The target is a VOC domain-containing protein from Actinomycetes.

Target sequence: MTPLIKFTDLYHTGIVVEDVDAAKAEYSDLTGVTWGPEGEVDMPVCLPDGPTTVSFRFAYTTQGPHHLELVRQIPGTLWTVSGPGQVHHLGYWCDDVEAASAELTRRGLPLCAKIGVDDPDAAAPFVIHQARTGAYVELVDAAMRPVIFGGQS

Starting nanobody, numbered sequentially rather than by an antibody scheme: QVQLVESGGGLVQAGGSLRLSCAASGFISSIRLRHWYRQAPGKEREWVAAIHLKNGMTHYADSVKGRFTISRDNAKNTVYLQMNSLKPEDTAVYYCNVIRRGGSGDLEDYWGQGTQVTVSA

This is the structural model for those sequences.
Amino acid sequence: MTPLIKFTDLYHTGIVVEDVDAAKAEYSDLTGVTWGPEGEVDMPVCLPDGPTTVSFRFAYTTQGPHHLELVRQIPGTLWTVSGPGQVHHLGYWCDDVEAASAELTRRGLPLCAKIGVDDPDAAAPFVIHQARTGAYVELVDAAMRPVIFGGQS
Amino acid sequence: QVQLVESGGGLVQAGGSLRLSCAASGFISSIRLRHWYRQAPGKEREWVAAIHLKNGMTHYADSVKGRFTISRDNAKNTVYLQMNSLKPEDTAVYYCNVIRRGGSGDLEDYWGQGTQVTVSA
């Protein structure tokens, strides 16, 4: 029996912050982590209110196999700063994002965002669902790994 | 088993063009993206471009945007890299790549043998 999401595919923890530069400096000071190139990109997304374009600013740690991701808050969206002691999302590599997302929906875990598409019916390389615990679960097409980490390495 | 075979490399003067091909065979039905990488002498392999085989979306490293174009011919299970305005720093062995699960269940890279591109000043 193959699990829907393989635990060893967990590759990043996402934290949404107000000040990315301050957060980078803090985690580097505390843990010695270094940061890859910052991404700043306008992307099509499908939110519950409909399709829109979102301007992401983000950075991943260079160290792995598990990465920390910092994302600048985006007012009016699910990318909001969490309360004390909270992270924003756990991100997993996924072989078939569309099939896994449909199964999460069937299990009652709502789809909160499709990222990388402007058509809500299109298969997206990134999706976010909300777990019953309240935390976000991000599924990322595993074939995107070189696009995410390889373009500046 | 996935098998990837690159071709189309060669020697070209700066400003010139080459078109690389990557033919895929074997167990390819689950492959969603095809990637090009390159490795210059003494450097680590670096990612260059990707194309999504179903929807045609493309992605490029900043160093090649506007000069390189990736495309596909799904009937031939082949992707192409059209390289224009070539520069000496584009000199490298170019590799085709896919990612899929290996026998261990871990994500693994699968590579072709590569094709040499040499750009003279």
């Amino acid at each position: 029996m193959t699990p829907l999401i393989k635990f060893t595919d967990l590759y990043h923890t996402g934290i949404v912050v107000e000040d990315v530069d301050a957060a980078k400096a803090e985690y580097s000071d505390l843990t010695g982590v270094t940061w890859g190139p910052e991404g700043e990109v306008d992307m099509p997304v499908c939110l519950p209110d409909g399709p829109t374009t979102v301007s992401f600013r983000f950075a991943y740690t260079t160290q792995g196999p598990h990465h920390l991701e910092l994302v600048r808050q985006i007012p009016g969206t699910l990318w909001t700063v969490s309360g004390p002691g909270q992270v924003h999302h756990l991100g997993y590599w996924c072989d078939d994002v569309e099939a896994a997302s449909a199964e999460l929906t069937r299990r009652g875990l709502p789809l909160c965002a499709k990222i990388g598409v402007d058509d809500p019916d299109a298969a997206a390389p990134f999706v976010i669902h909300q777990a019953r615990t309240g935390a976000y679960v991000e599924l990322v097409d595993a074939a995107m790994r070189p696009v995410i980490f390889g373009g500046q390495s | 088993q996935v098998q990837l075979v690159e071709s189309g490399g060669g020697l070209v003067q700066a400003g010139g063009s080459l078109r690389l091909s990557c033919a895929a065979s074997g167990f390819i039905s689950s492959i969603r993206l095809r990637h090009w990488y390159r490795q210059a002498p003494g450097k680590e392999r670096e990612w260059v471009a990707a194309i999504h085989l179903k929807n045609g979306m493309t992605h490029y490293a900043d160093s090649v945007k506007g000069r390189f174009t990736i495309s596909r011919d799904n009937a031939k299970n082949t992707v192409y890299l059209q390289m224009n305005s070539l520069k000496p720093e584009d000199t490298a062995v170019y590799y085709c790549n896919v990612i899929r699960r290996g026998g261990s269940g871990d994500l693994e890279d699968y590579w072709g043998q590569g094709t040499q591109v040499t750009v003279s000043a």

All structures and binding changes here are computed predictions, not lab measurements.

## Trial 1: L33V/N55S

L33V/N55S gives a large predicted gain and becomes the running best. In CDR1, the shorter Val33 keeps leucine's contact with target Ala143 and adds Met144. In CDR2, Ser55 brushes target Val117 and Ala123, where asparagine had no stable contact.

Binder His52 and His59 now meet target Pro125 and Met144, respectively, while binder Gly105 loses a backbone hydrogen bond to target Lys6. Smaller side chains may let the surfaces settle closer, though neither mutation can be credited alone.

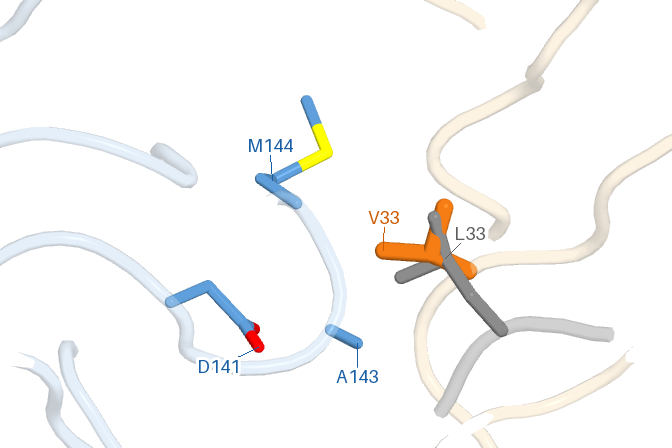
L33V, with the old side chain gray, the new one orange, and target Asp141, Ala143 and Met144 blue. These views use one predicted model apiece and draw its polar contacts as dashes; the text follows the consensus of the predictions, so the two can differ.

## Trial 2: I99V

I99V ranks worse and is dropped. Both versions of this CDR3 residue rest against target Pro146. Valine is a carbon shorter, so it may cover the nonpolar ring less fully.

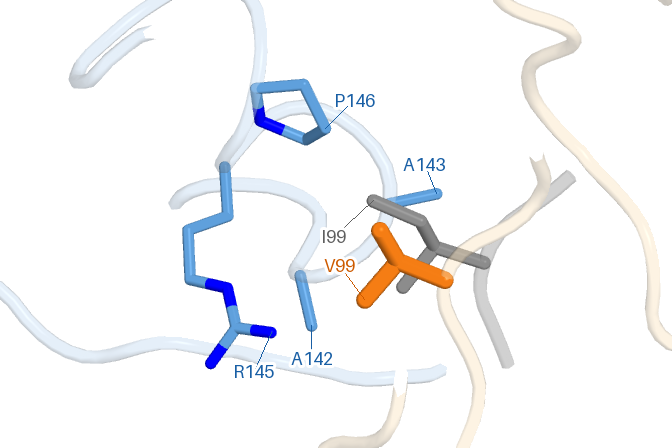
I99V beside target Ala143 and Pro146.

## Trial 3: H35I/K54Y

With H35I/K54Y, predicted affinity decreases sharply. In CDR1, Ile35 still touches target Pro146 but cannot make histidine's hydrogen bond to the Ala143 backbone. In CDR2, Tyr54 gives up lysine's salt bridge to target Glu98 and its contact with Ala123.

Binder Trp47 also leaves target Pro146. The lost polar interactions probably outweigh a new hydrogen bond from binder His52 to target Asp141.

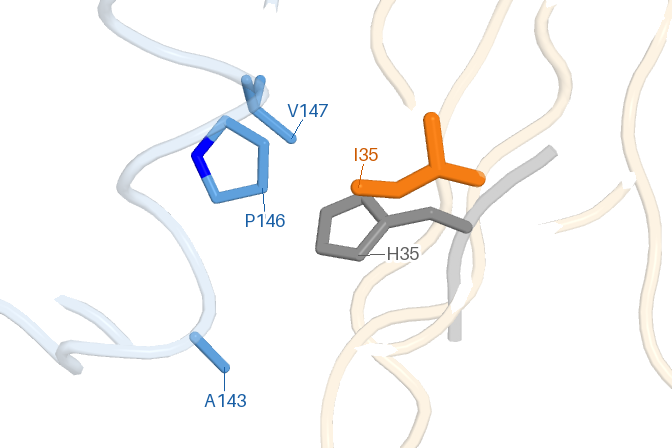
H35I with target Ala143, Pro146 and Val147.

## Trial 4: R32A/D109A

R32A/D109A is a predicted loss. Arg32 in CDR1 lies against target Asp95 and Asp141, hydrogen bonding to the former's backbone and forming a salt bridge with the latter. Alanine only grazes Asp141. Binder position 109 has no lasting contact before or after, making the arginine the likelier cause.

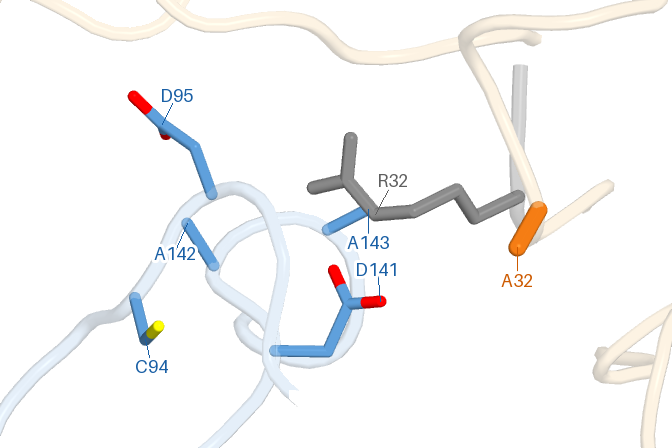
R32A near target Asp95 and Asp141.

## Trial 5: I99L

I99L increases predicted affinity and is carried forward. Binder Leu99 touches target Pro146 just as isoleucine does, so the contacts alone don't explain the gain. Leucine branches farther from the backbone, which may fit the ring better than either isoleucine or valine.

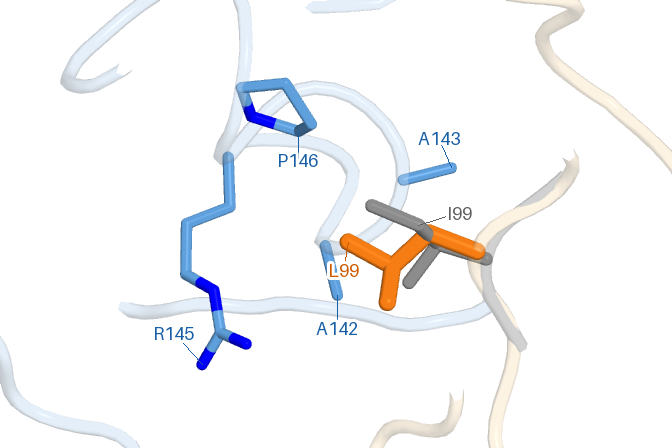
I99L beside target Ala143 and Pro146.

## Trial 6: V33P

V33P ranks far worse than the running best. Valine's contacts with target Ala143 and Met144 disappear, and the binder shifts. Its Arg32 loses the hydrogen bond to target Asp95 and its packing against Asp95 and Asp141, although binder Arg34, His35 and His52 find new contacts. Proline restricts the backbone and lacks an amide hydrogen, so it may distort CDR1.

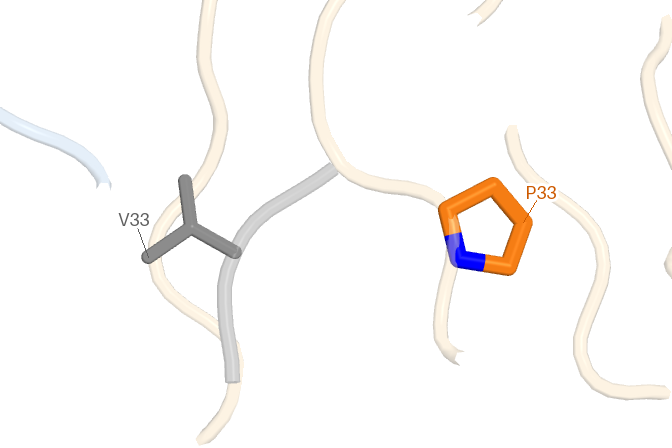
V33P, with the old binder overlaid on the new pose and no target residue near enough to draw.

## Trial 7: M57F/L107W

M57F/L107W ranks better and becomes the running best. In CDR2, Phe57 keeps methionine's contacts with target Met43 and Gly116 and extends to Pro125, Phe126 and Met144, a nonpolar patch suited to an aromatic ring. In CDR3, Trp107 adds target Trp93 and Arg145 to leucine's contact with Ala142.

Binder His59 trades target Met144 for Val41, and binder Arg101 reaches target Ala142. Both new rings plausibly bury more surface, but their contributions aren't separated.

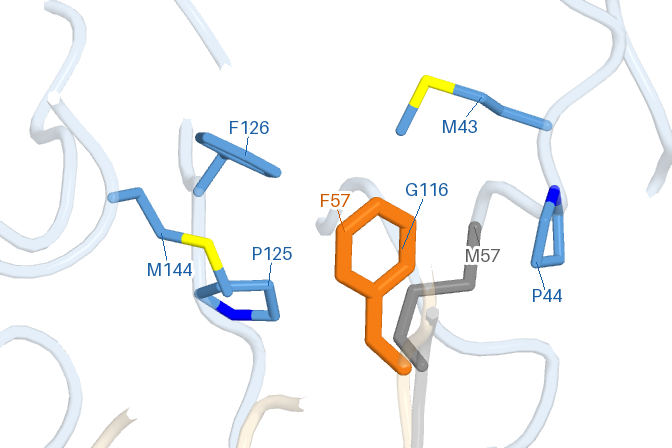
M57F among target Met43, Gly116, Pro125, Phe126 and Met144.

## Trial 8: R32L/W107V

R32L/W107V decreases predicted affinity. Neither replacement keeps hold of the target: arginine's interactions with target Asp95 and Asp141 go, as do tryptophan's with Trp93, Ala142 and Arg145. Leucine cannot pair with an acid, and valine is probably too short to span the ring's site.

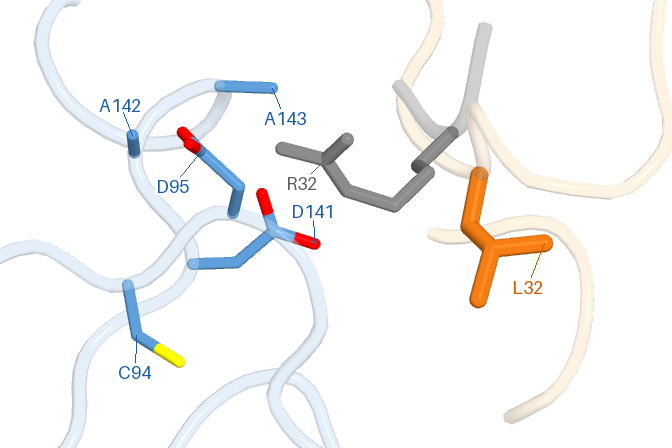
R32L near target Asp95 and Asp141.

## Trial 9: K54Y

On its own, K54Y ranks worse. The salt bridge to target Glu98 is lost, and contact with Ala123 becomes marginal. With no other contacts changing, lysine's charge appears useful here. The loss is smaller than in trial 3, hinting that H35I also hurt there, though the backgrounds differ.

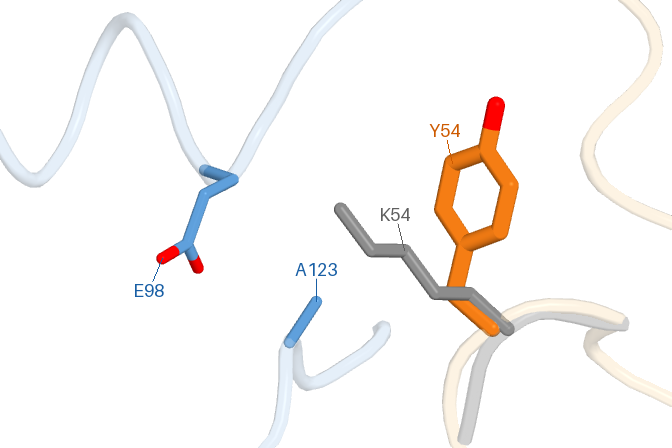
K54Y with target Glu98 and Ala123.

## Trial 10: R101N/W107L

R101N/W107L brings a predicted loss. Arg101 in CDR3 forms salt bridges with target Asp9 and Asp95 and touches Ala142, whereas the short, neutral asparagine hardly reaches Asp95. Binder Leu107 retains none of tryptophan's contacts. Either change could be responsible, and a new contact between binder Leu99 and target Ala143 doesn't compensate.

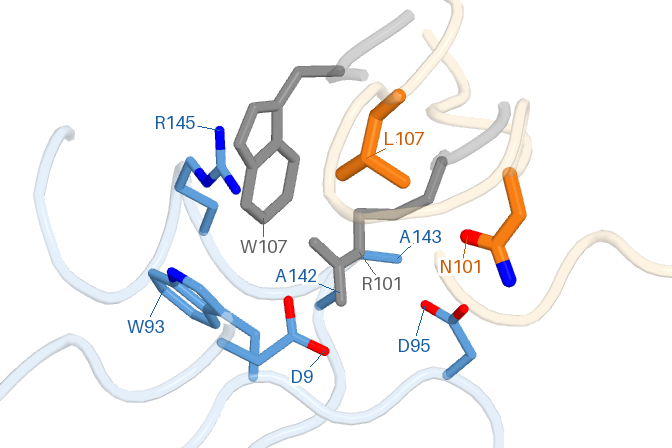
R101N/W107L with target Asp9, Trp93, Asp95, Ala142 and Arg145.

## Trial 11: V33T/H59L

For V33T/H59L, predicted affinity decreases. Binder Thr33 preserves valine's contacts and even adds a hydrogen bond to the target Ala143 backbone. Leu59 in CDR2 keeps target Val147 but loses Val41, and binder His52 leaves target Met144.

The lost packing may be responsible, or stripping water from threonine's hydroxyl may cost more than the new bond returns.

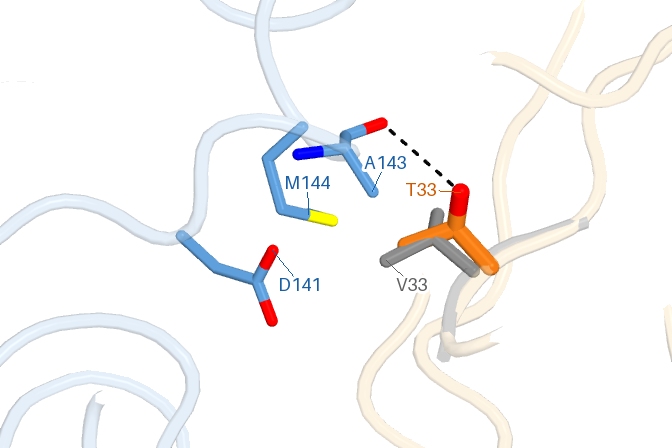
V33T beside target Asp141, Ala143 and Met144.

## Trial 12: L99N/D109S

L99N/D109S ranks worse. Binder Leu99 sits against target Pro146, while asparagine only skims it and Ala143. Binder position 109 again has no stable contact either way, so the likelier explanation is that a polar amide suits the proline ring poorly.

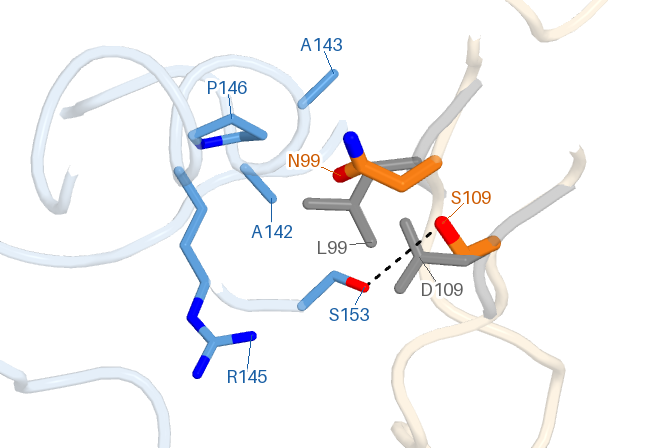
L99N/D109S with target Ala143, Arg145, Pro146 and Ser153.

## Trial 13: V33I/S55Y

V33I/S55Y produces a large predicted loss. Binder Ile33 retains target Ala143 and Met144, and binder Tyr55 lies against target Ala122 and Ala123, replacing serine's light contacts.

Although binder Arg101 gains interactions with target Thr8 and Trp93, binder His52 loses target Pro125 and Met144, and binder Arg32 no longer packs against target Asp141. Extra bulk at one or both sites may push neighbouring residues out of place.

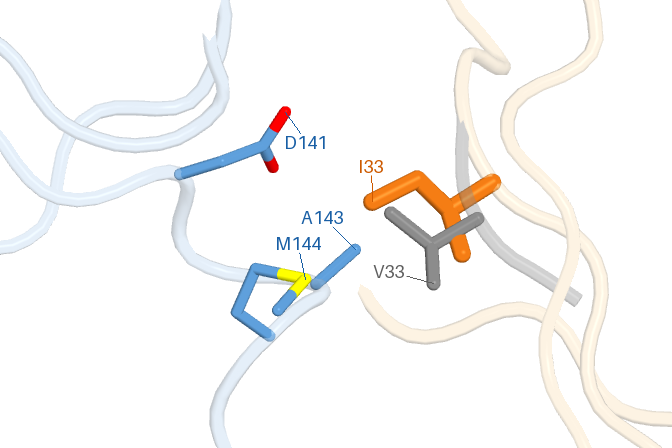
V33I beside target Asp141, Ala143 and Met144.

## Trial 14: V33P/F57G

V33P/F57G ranks far worse. The binder cannot be placed reliably, so its new contacts are unknown. Proline at 33 is already costly alone, and glycine removes the ring that covers the target patch around Met43 and Phe126, which probably adds to the damage.

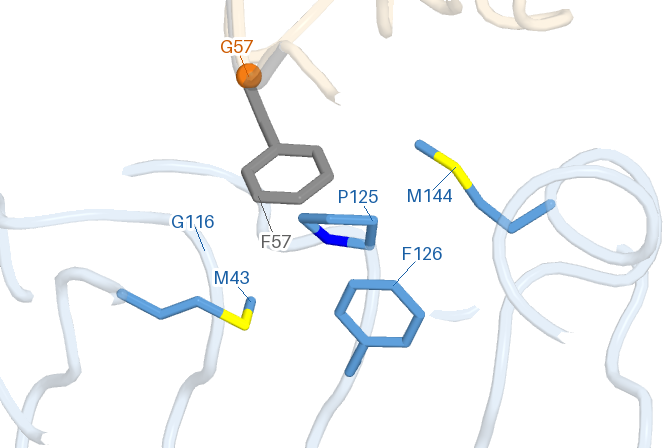
F57G overlaid on the earlier design's pose, with target Met43, Gly116, Pro125, Phe126 and Met144.

## Trial 15: R32I/L99V

With R32I/L99V, predicted affinity decreases. Binder Ile32 only brushes target Asp141, losing arginine's salt bridge and hydrogen bond, and binder Arg101 also lets go of target Asp95. Binder Val99 keeps target Pro146 and adds Ala143, but valine already fared worse in trial 2, so both mutations may contribute.

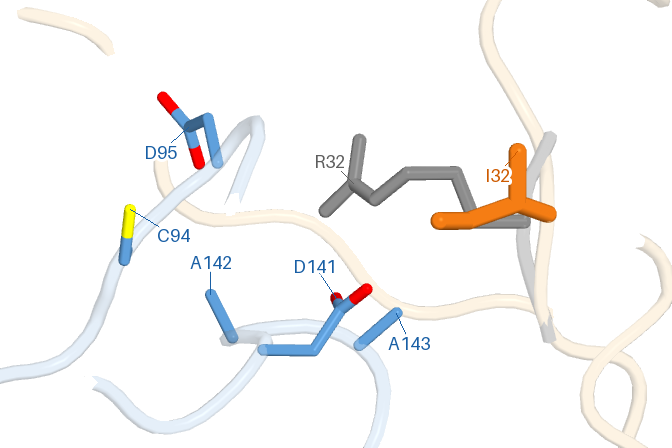
R32I near target Asp95 and Asp141.

## Trial 16: G102S/W107F

G102S/W107F ranks about the same, and the running best stays. Binder Phe107 reaches target Trp93, Ala142 and Arg145 just as tryptophan does, while neither residue at CDR3 position 102 engages the target. This suggests that either aromatic ring serves at 107.

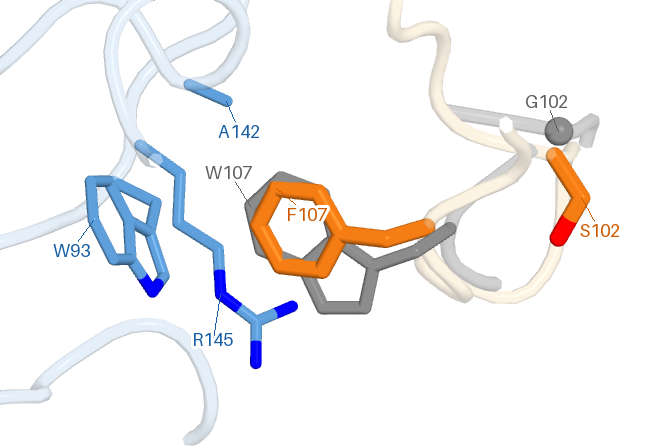
G102S/W107F with target Trp93, Ala142 and Arg145.

## Trial 17: S55F

S55F causes a large predicted loss. Binder Ser55 lightly touches target Val117, Ala123 and Pro125, but the variant has no trustworthy pose to compare. Together with the tyrosine in trial 13, this suggests that a large ring here disturbs the fit.

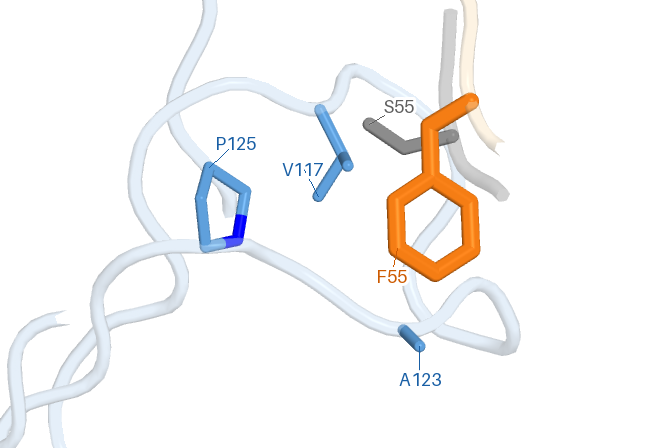
S55F with target Val117, Ala123 and Pro125.

## Trial 18: H35K

H35K ranks far worse. Lysine keeps the hydrogen bond to the target Ala143 backbone and the Pro146 contact, and adds Val147. However, binder Trp47 loses target Pro146 and Gly150, and binder His52 loses target Met144. Trp47 also leaves Pro146 in the Ile35 variant, so histidine's compact ring may support the surrounding packing.

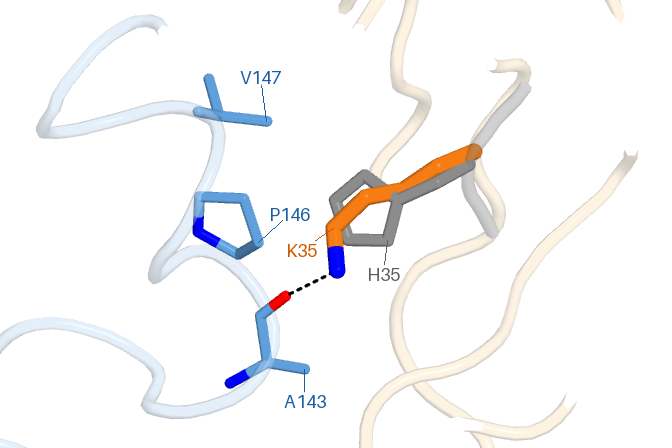
H35K with target Ala143, Pro146 and Val147.

## What the predictions favor

The overall best is the trial 7 design, carrying L33V/N55S/M57F/I99L/L107W. It ranks far better than the start, and its interface is confidently predicted.

Final sequence: QVQLVESGGGLVQAGGSLRLSCAASGFISSIRVRHWYRQAPGKEREWVAAIHLKSGFTHYADSVKGRFTISRDNAKNTVYLQMNSLKPEDTAVYYCNVLRRGGSGDWEDYWGQGTQVTVSA

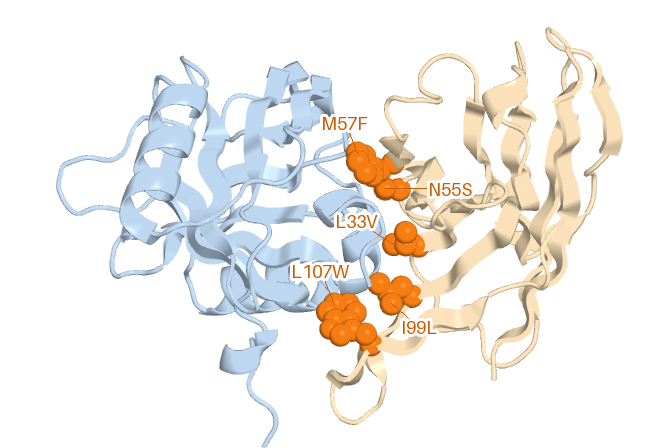
The final complex, with the target pale blue, the binder pale orange and side chains that differ from the start as orange spheres.

The predictions favor close nonpolar packing along the target's Ala142 to Val147 helix and the surface beside it. On the binder, that means a compact Val33, Leu99 against target Pro146, Phe57 over the patch around target Phe126, and tryptophan or phenylalanine at 107. Binder His35 adds a hydrogen bond to the helix backbone, while His52, His59 and framework Tyr37 and Trp47 complete the packing.

They also favor positive charges facing the target's acids: binder Arg32 at target Asp141, binder Arg101 at target Asp9 and Asp95, and binder Lys54 at target Glu98. Binder position 55 does best kept small, as serine. The predictions disfavor removing those charges, replacing His35, or placing proline at 33, a large ring at 55, or a shorter or polar side chain at 99.